Our starting design is a helical minibinder of 94 residues, which lays its second and third helices against strands and loops of an 8-oxo-dGTP diphosphatase from the DPANN group.

Here is the target: MEVKDKKLHYIAITGKIFRHDGRVLIVKRSPNEKNYPNRWILPGGKLTADDYINLKPNSDGLWYNVIEKALRREIKEETNIDIDNIEYLIDMAFIRSDGIPTLIIACTCRLISGEIRLCRELIDYVWVNLEEAKDFDLIEGVYEELELAFSRLKHDPDKNR

And here is the starting binder: SEEQERRKREAFENAKKMKVELKKLREAIAELEKAGETDLRQLKRLAIDAKQLIDYFEETLADPEKASQITEEMVRFLAKLIDAVVKRIKEAQQ

In silico complex, binder last:
Amino acid sequence: MEVKDKKLHYIAITGKIFRHDGRVLIVKRSPNEKNYPNRWILPGGKLTADDYINLKPNSDGLWYNVIEKALRREIKEETNIDIDNIEYLIDMAFIRSDGIPTLIIACTCRLISGEIRLCRELIDYVWVNLEEAKDFDLIEGVYEELELAFSRLKHDPDKNR
Amino acid sequence: SEEQERRKREAFENAKKMKVELKKLREAIAELEKAGETDLRQLKRLAIDAKQLIDYFEETLADPEKASQITEEMVRFLAKLIDAVVKRIKEAQQ
């Protein structure tokens, strides 16, 4: 697999969204989608310069917290819910079929408000605990990401509220 | 200590508010199920989600140690969910 430009990555951000009962959100992709049709995934999407370019930068000429800005936008667009407490969990990289590298930044966060209304690309959703997640056809690696996220919640009891 | 007593009073009030919100949510879900059509998948899912939360928080309220950890944020979350359910009922009646 050839890489077209080794320094340039698409940046994708995903969210493990925890509800107040400790269940996490998983969503099912439409059968009409190119990638992972009919598979269960974590919601998220790509960072775009549009997430920050029209905002006033800080005095140092930088836009801060763009990862969480992008995640909030993607989750709102895909599911209609509001999230907070966005924290880095783990990252991964893969090479797209067109040769462009992608960095996935996987975060945890908490549901604040809103009821699920899915975008066209998603056809179903469910809130699951770790045991319930085993019943779903999750894309490779997602169950292990969930295990990691649930493990970290047990070490911080304030996050289990 | 004074801080510990303040925290106890806050937890007690949050538990009381939680009981009120759970009753409202149960009533709203009952109305949603009456208003919803059998082929509206999103309405059925919303009811399932709300019932999972009701079961969880009722279990939490039954255990004094767990009930002491109910926060104002959790109560406000249920209040906002009730508003969302009511909105869905109005939309389903269109």
């Amino acid at each position: 697999m050839e890489v077209k430009d080794k320094k340039l990555h698409y940046i994708a951000i995903t969210g493990k969204i925890f509800r107040h009962d400790g269940r996490v959100l998983i969503v099912k992709r439409s059968p009409n989608e190119k990638n992972y049709p009919n598979r269960w995934i974590l919601p998220g999407g790509k960072l775009t310069a549009d997430d920050y370019i029209n905002l006033k930068p800080n005095s140092d000429g930088l836009w801060y917290n763009v990862i969480e800005k992008a995640l909030r936008r993607e989750i709102k667009e895909e599911t209609n819910i509001d999230i907070d407490n966005i924290e880095y969990l783990i990252d991964m990289a893969f090479i797209r079929s067109d040769g462009i590298p992608t960095l996935i930044i996987a975060c945890t966060c908490r549901l604040i408000s809103g009821e699920i209304r899915l975008c066209r690309e998603l056809i179903d959703y469910v809130w699951v605990n770790l045991e319930e997640a085993k019943d779903f056809d999750l894309i490779e690696g997602v169950y292990e990401e969930l295990e990691l996220a649930f493990s970290r919640l047990k070490h911080d009891p304030d996050k289990n509220r | 200590s004074e801080e510990q007593e303040r925290r106890k009073r806050e937890a007690f009030e949050n538990a009381k508010k939680m009981k009120v919100e759970l009753k409202k949510l149960r009533e709203a879900i009952a109305e949603l199920e009456k208003a919803g059509e059998t082929d509206l998948r999103q309405l059925k899912r919303l009811a399932i989600d709300a019932k999972q939360l009701i079961d969880y928080f009722e279990e939490t309220l039954a255990d004094p140690e767990k009930a002491s950890q109910i926060t104002e944020e959790m109560v406000r979350f249920l209040a906002k969910l009730i508003d969302a359910v009511v909105k869905r009922i109005k939309e389903a009646q269109q």

On helix 2, binder R41 and R45 form salt bridges with target D124, while D49 and Q52 engage target R19. Further along, binder L53 and Y56 rest against target D21. On helix 3, F77 lies against target H20, L111 and I112, and binder R88 and E91 pair with target E115 and R117, respectively.

Every structure and outcome here is predicted, and none is measured. Substitutions are always in the binder, and we compare each design with the baseline, the best design so far.

We begin with R45Y+Y56N, and the modelled interface deteriorates sharply. Binder R45 pairs with target D124 and hydrogen-bonds to the backbone of target Y125. Tyrosine lacks its charge, and asparagine removes the ring beside target D21. Either loss could matter, but the variant has no reliable placement to inspect.

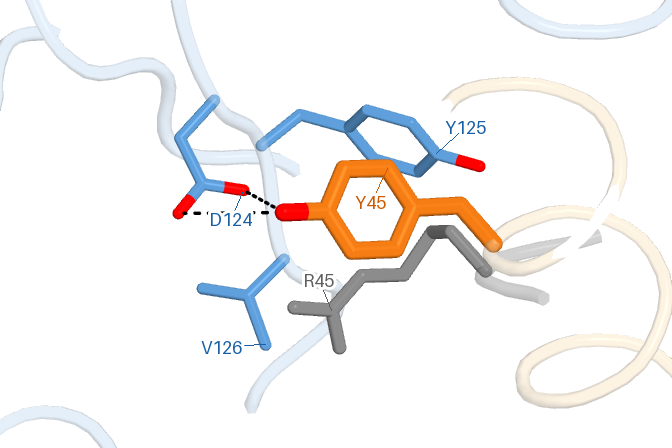
R45Y is shown beside target D124, Y125 and V126, with the old side chain gray, the new one orange and target residues blue. Throughout, dashed lines are the polar contacts of just the one model drawn; a bond that most other predictions lack is treated as absent in the text.

R45L+Y56E also scores far below the baseline. Leucine cannot form the salt bridge, and glutamate would bring a negative charge near target D21. Repulsion is only an inference, since the binder's position is again uncertain.

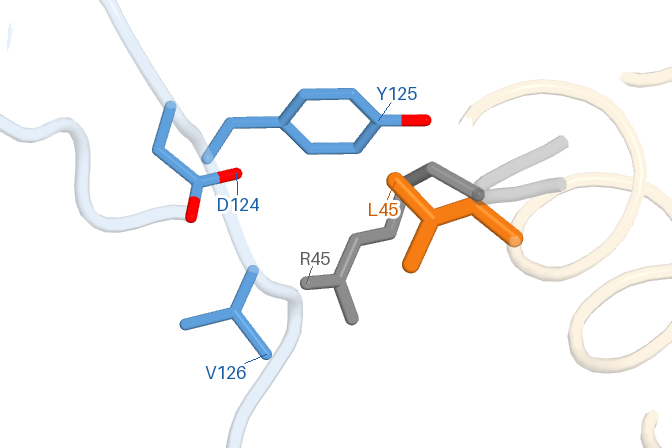
R45L is laid onto the earlier pose, beside target D124, Y125 and V126.

On helix 3, K80R+R88F is predicted to be harmless, scoring about level with the baseline. Phenylalanine gives up the salt bridge to target E115 and the hydrogen bond to the backbone of I116, but also removes a positive charge near target R117. Meanwhile, binder R80 and R41 gain hydrogen bonds to the target backbone at I112 and I123. Gains and losses may cancel, and we keep the starting design.

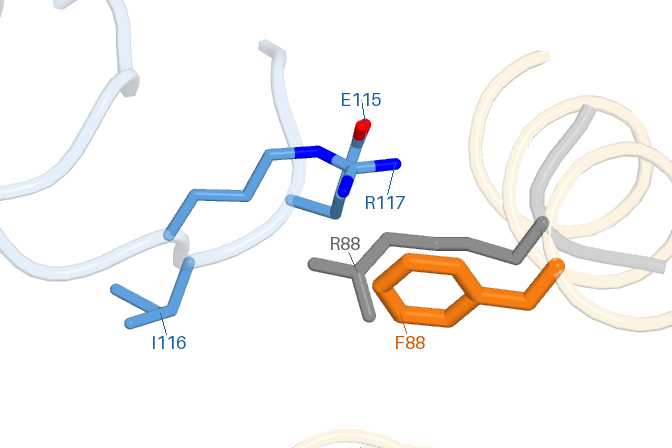
R88F appears with target E115, I116 and R117.

With R41K+L53V, computed binding goes down steeply. Lysine keeps the charge but may reach target D124 less well, and valine is shorter than the leucine lying against target R19 and D21. No dependable pose emerges, and we cannot separate the two effects.

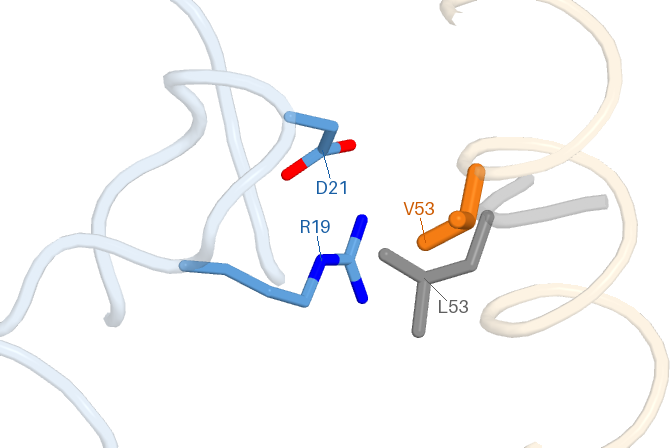
L53V appears with target R19 and D21.

For L53A+E91G, predicted affinity is lower. Alanine removes most of that same leucine, while glycine gives up the salt bridge to target R117 and may loosen helix 3. The new contacts cannot be read with confidence.

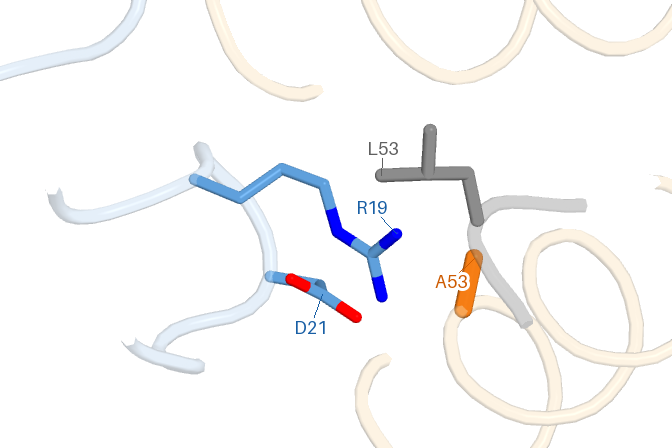
L53A is shown next to target R19 and D21.

L53I+E73L is predicted to be harmful. Isoleucine matches leucine in size but branches closer to the backbone, which may spoil the fit against target R19 and D21. However, binder E73, which touches target H20, changes too, and the resulting pose is unresolved.

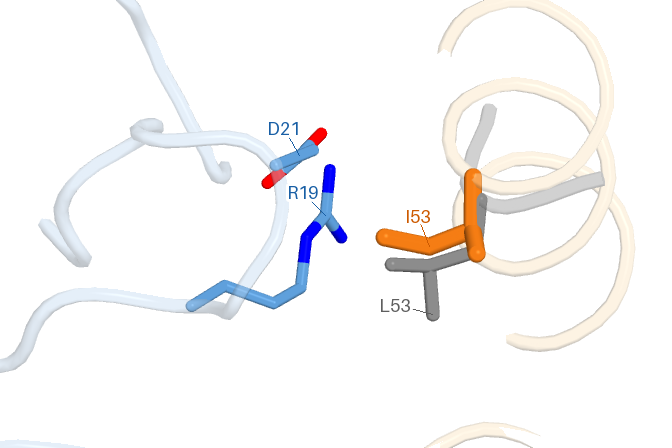
Target R19 and D21 are drawn around L53I.

Next comes Y56N+Q69Y, which scores far below the baseline. Binder Q69 sits in a loop with no lasting target contact, so suspicion falls on losing the ring against target D21. Without a trustworthy pose, though, we cannot clear the new loop tyrosine.

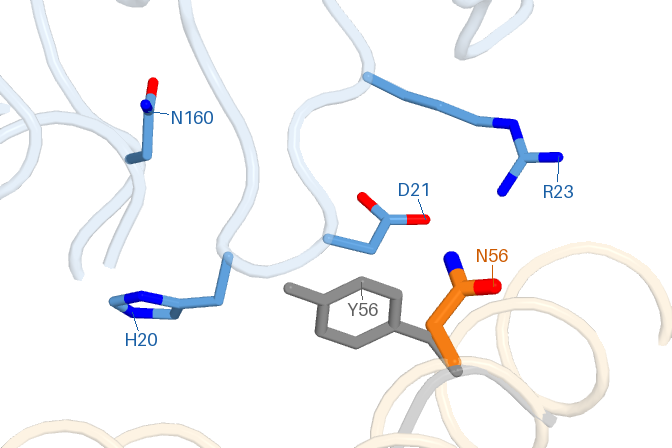
Y56N is overlaid on the earlier pose, near target H20, D21, R23 and N160.

Under E73D+F77L, the modelled interface deteriorates badly. Both original side chains touch target H20, and the phenylalanine also covers target L111 and I112. The replacements keep charge and hydrophobicity but are smaller, perhaps too small for this patch, and the binder finds no clear position.

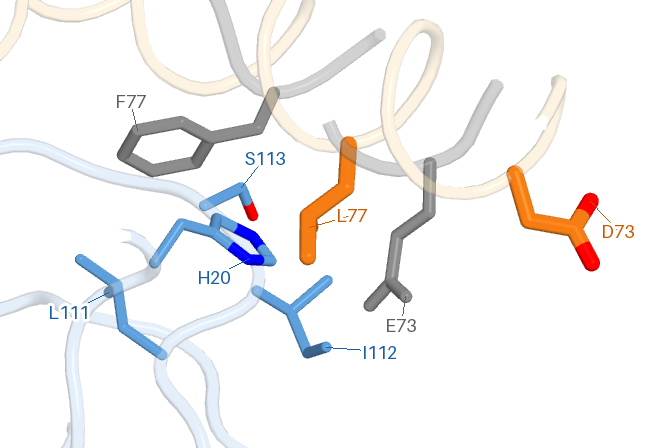
E73D+F77L is laid onto the earlier pose, with target H20, L111, I112 and S113.

L53K+E73H sends computed binding far down. Lysine would put a positive charge where leucine meets target R19, and histidine alters the contact with target H20. A clash of like charges is plausible, although the model is too uncertain to show it.

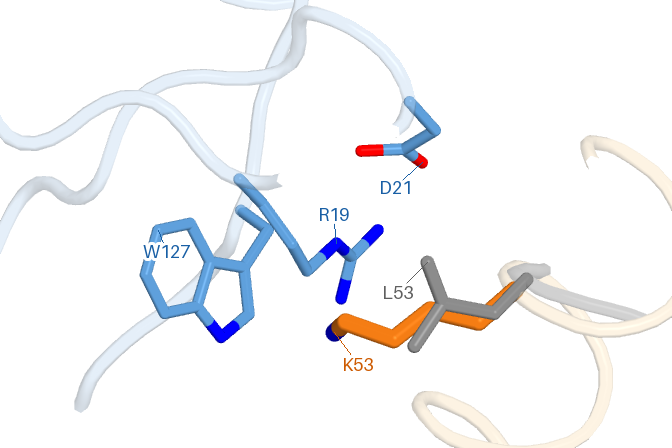
L53K is placed on the earlier pose, beside target R19, D21 and W127.

Predicted affinity is much lower for L46M+Y56R. Binder L46 only grazes target E115 and Y125. Arginine at position 56 could in principle pair with target D21, yet no convincing pose results, so an opposite charge may be no replacement for the tyrosine's packing.

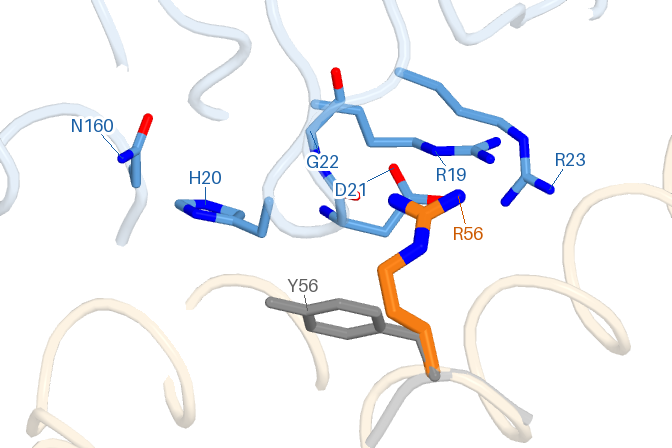
Y56R is overlaid on the earlier pose, with target R19 through R23 and N160.

E21Q+Y56F is predicted to be very harmful. Binder E21, on helix 1, has no regular contact with the target, and phenylalanine removes only a hydroxyl from the ring by target D21. That hydroxyl may matter, or the helix 1 change may act indirectly. The pose is unreliable, and the old contacts do not explain so large a drop.

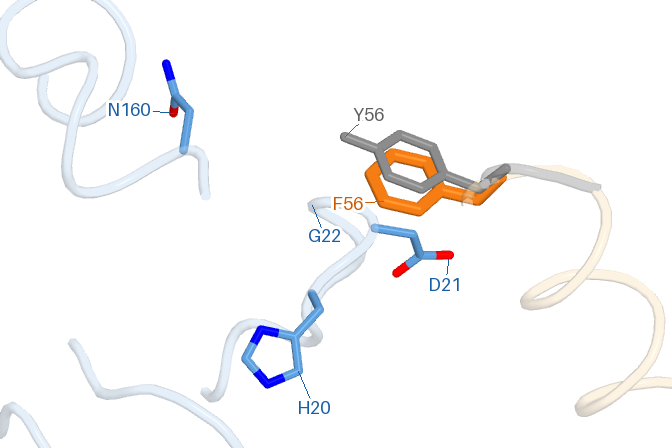
Y56F is laid onto the earlier pose, near target H20, D21, G22 and N160.

L53P+F57A scores far below the baseline. Proline tends to break helices, and here it replaces the leucine facing target R19 and D21, while alanine removes a ring that brushes target H20. A distorted helix 2 could explain why the binder cannot be placed reliably.

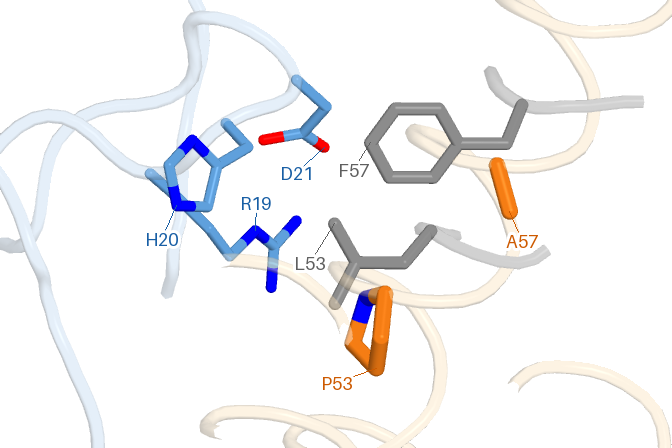
L53P+F57A is shown on the earlier pose, with target R19, H20 and D21.

With M74D+K80S, the modelled interface improves. On helix 3, a methionine that hardly reaches target H20 becomes an aspartate that forms a salt bridge with target R161. Serine drops the lysine's faint contact with target S113. Elsewhere, binder R41 loses its bridge to target D124, and binder R88 its packing against target R117. The new charge pair may outweigh these losses, though neither substitution is tested alone. We carry both forward as the new baseline.

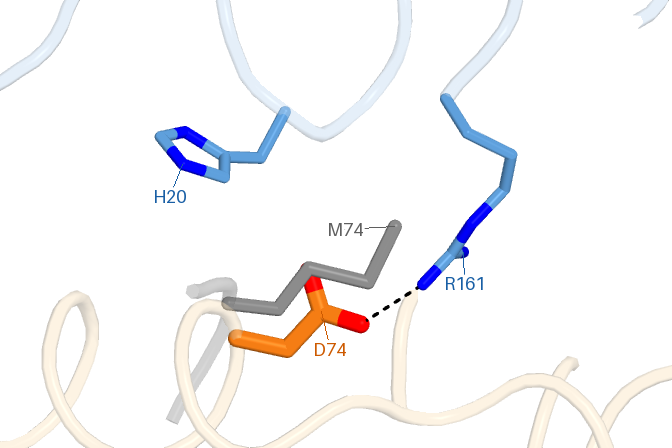
M74D appears with target H20 and R161.

Adding L46S+Q69R makes computed binding go down. Serine trades a light touch on target Y125 for a hydrogen bond to E115, and position 69 loses its glancing contact with target R161. Binder Y56 and F57 gain packing against target H20, and binder R88 a hydrogen bond to the backbone of target I116. These contacts do not explain the decline, and the pair is left behind.

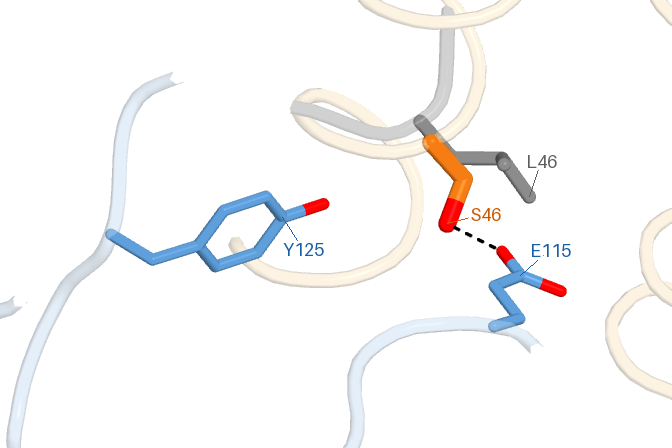
L46S is shown with target E115 and Y125.

For A15L+V20K, predicted affinity is much higher. Both positions lie on helix 1, and neither holds a contact with the target before or after. The changes appear elsewhere: binder R41 regains its salt bridge to target D124, binder Q42 settles against target L118, and the backbone of binder L46 hydrogen-bonds to target Y125. Binder K87 also no longer sits close to the like charge of target R117. Perhaps helix 1 adjusts how the other helices are presented, but we cannot say which substitution is responsible. This becomes the baseline.

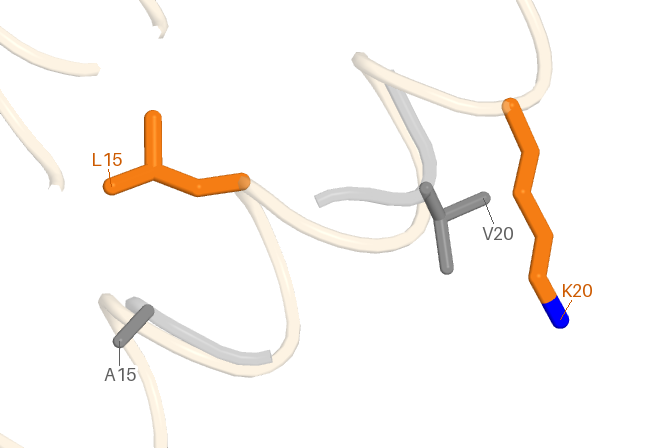
A15L+V20K is shown with the old binder laid onto the new pose and no target residue near enough to draw.

Against that baseline, F77L+A84L makes the modelled interface deteriorate severely. Leucine at 77 still meets target H20 but loses L111 and S113, while leucine at 84 touches target E115 just as alanine does. The contact of binder Q42 with target L118 disappears, as do the hydrogen bonds from binder L46 and R88. Both designs containing F77L fare poorly, which suggests that the ring matters, though each has a second substitution. The baseline stays.

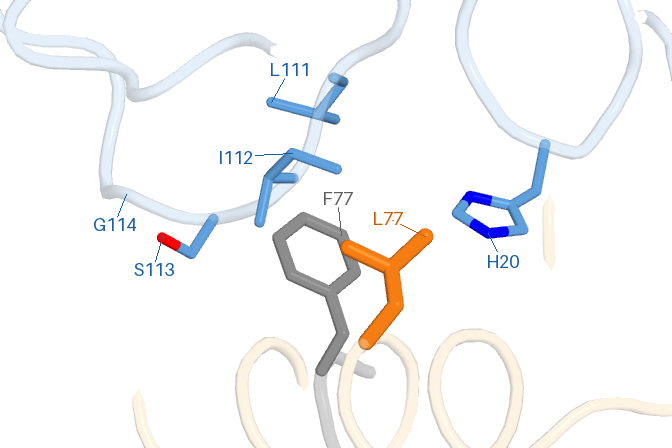
F77L appears with target H20 and L111 through G114.

The best design overall therefore carries A15L+V20K+M74D+K80S. It scores far above the start, and its interface is predicted with confidence.

Its sequence is: SEEQERRKREAFENLKKMKKELKKLREAIAELEKAGETDLRQLKRLAIDAKQLIDYFEETLADPEKASQITEEDVRFLASLIDAVVKRIKEAQQ

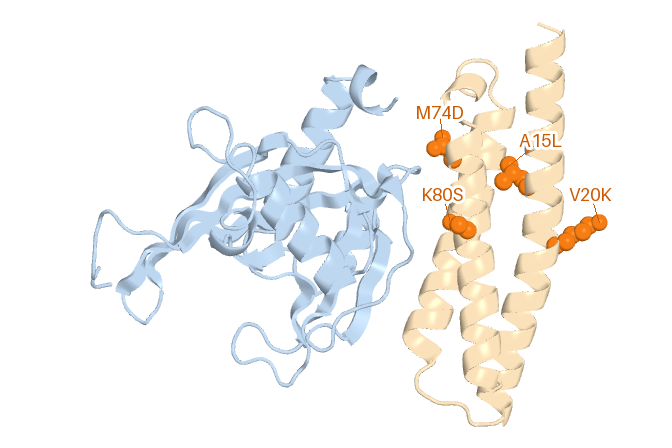
The final complex has the target in pale blue, the binder in pale orange and the side chains changed from the start as orange spheres.

So what does this target want? On binder helix 2, the predictions favor arginines at 41 and 45 facing target D124, with aspartate at 49 and glutamine at 52 meeting target R19, although those last two are never varied. They favor leucine at 53 and tyrosine at 56 against target R19 through D21, and, on helix 3, phenylalanine at 77 spanning target H20, L111 and S113. Binder R88 pairs with target E115 but appears replaceable, at least alongside K80R.

They also favor D74 with S80 in the binder, though in the final model the aspartate rests against target H20 without the bridge to R161, and L15 with K20 away from the interface. They argue against removing the charge at 45 or reshaping positions 53, 56 and 77. Each is changed only as part of a pair, but every such design has lower predicted affinity, even when the substitution looks conservative.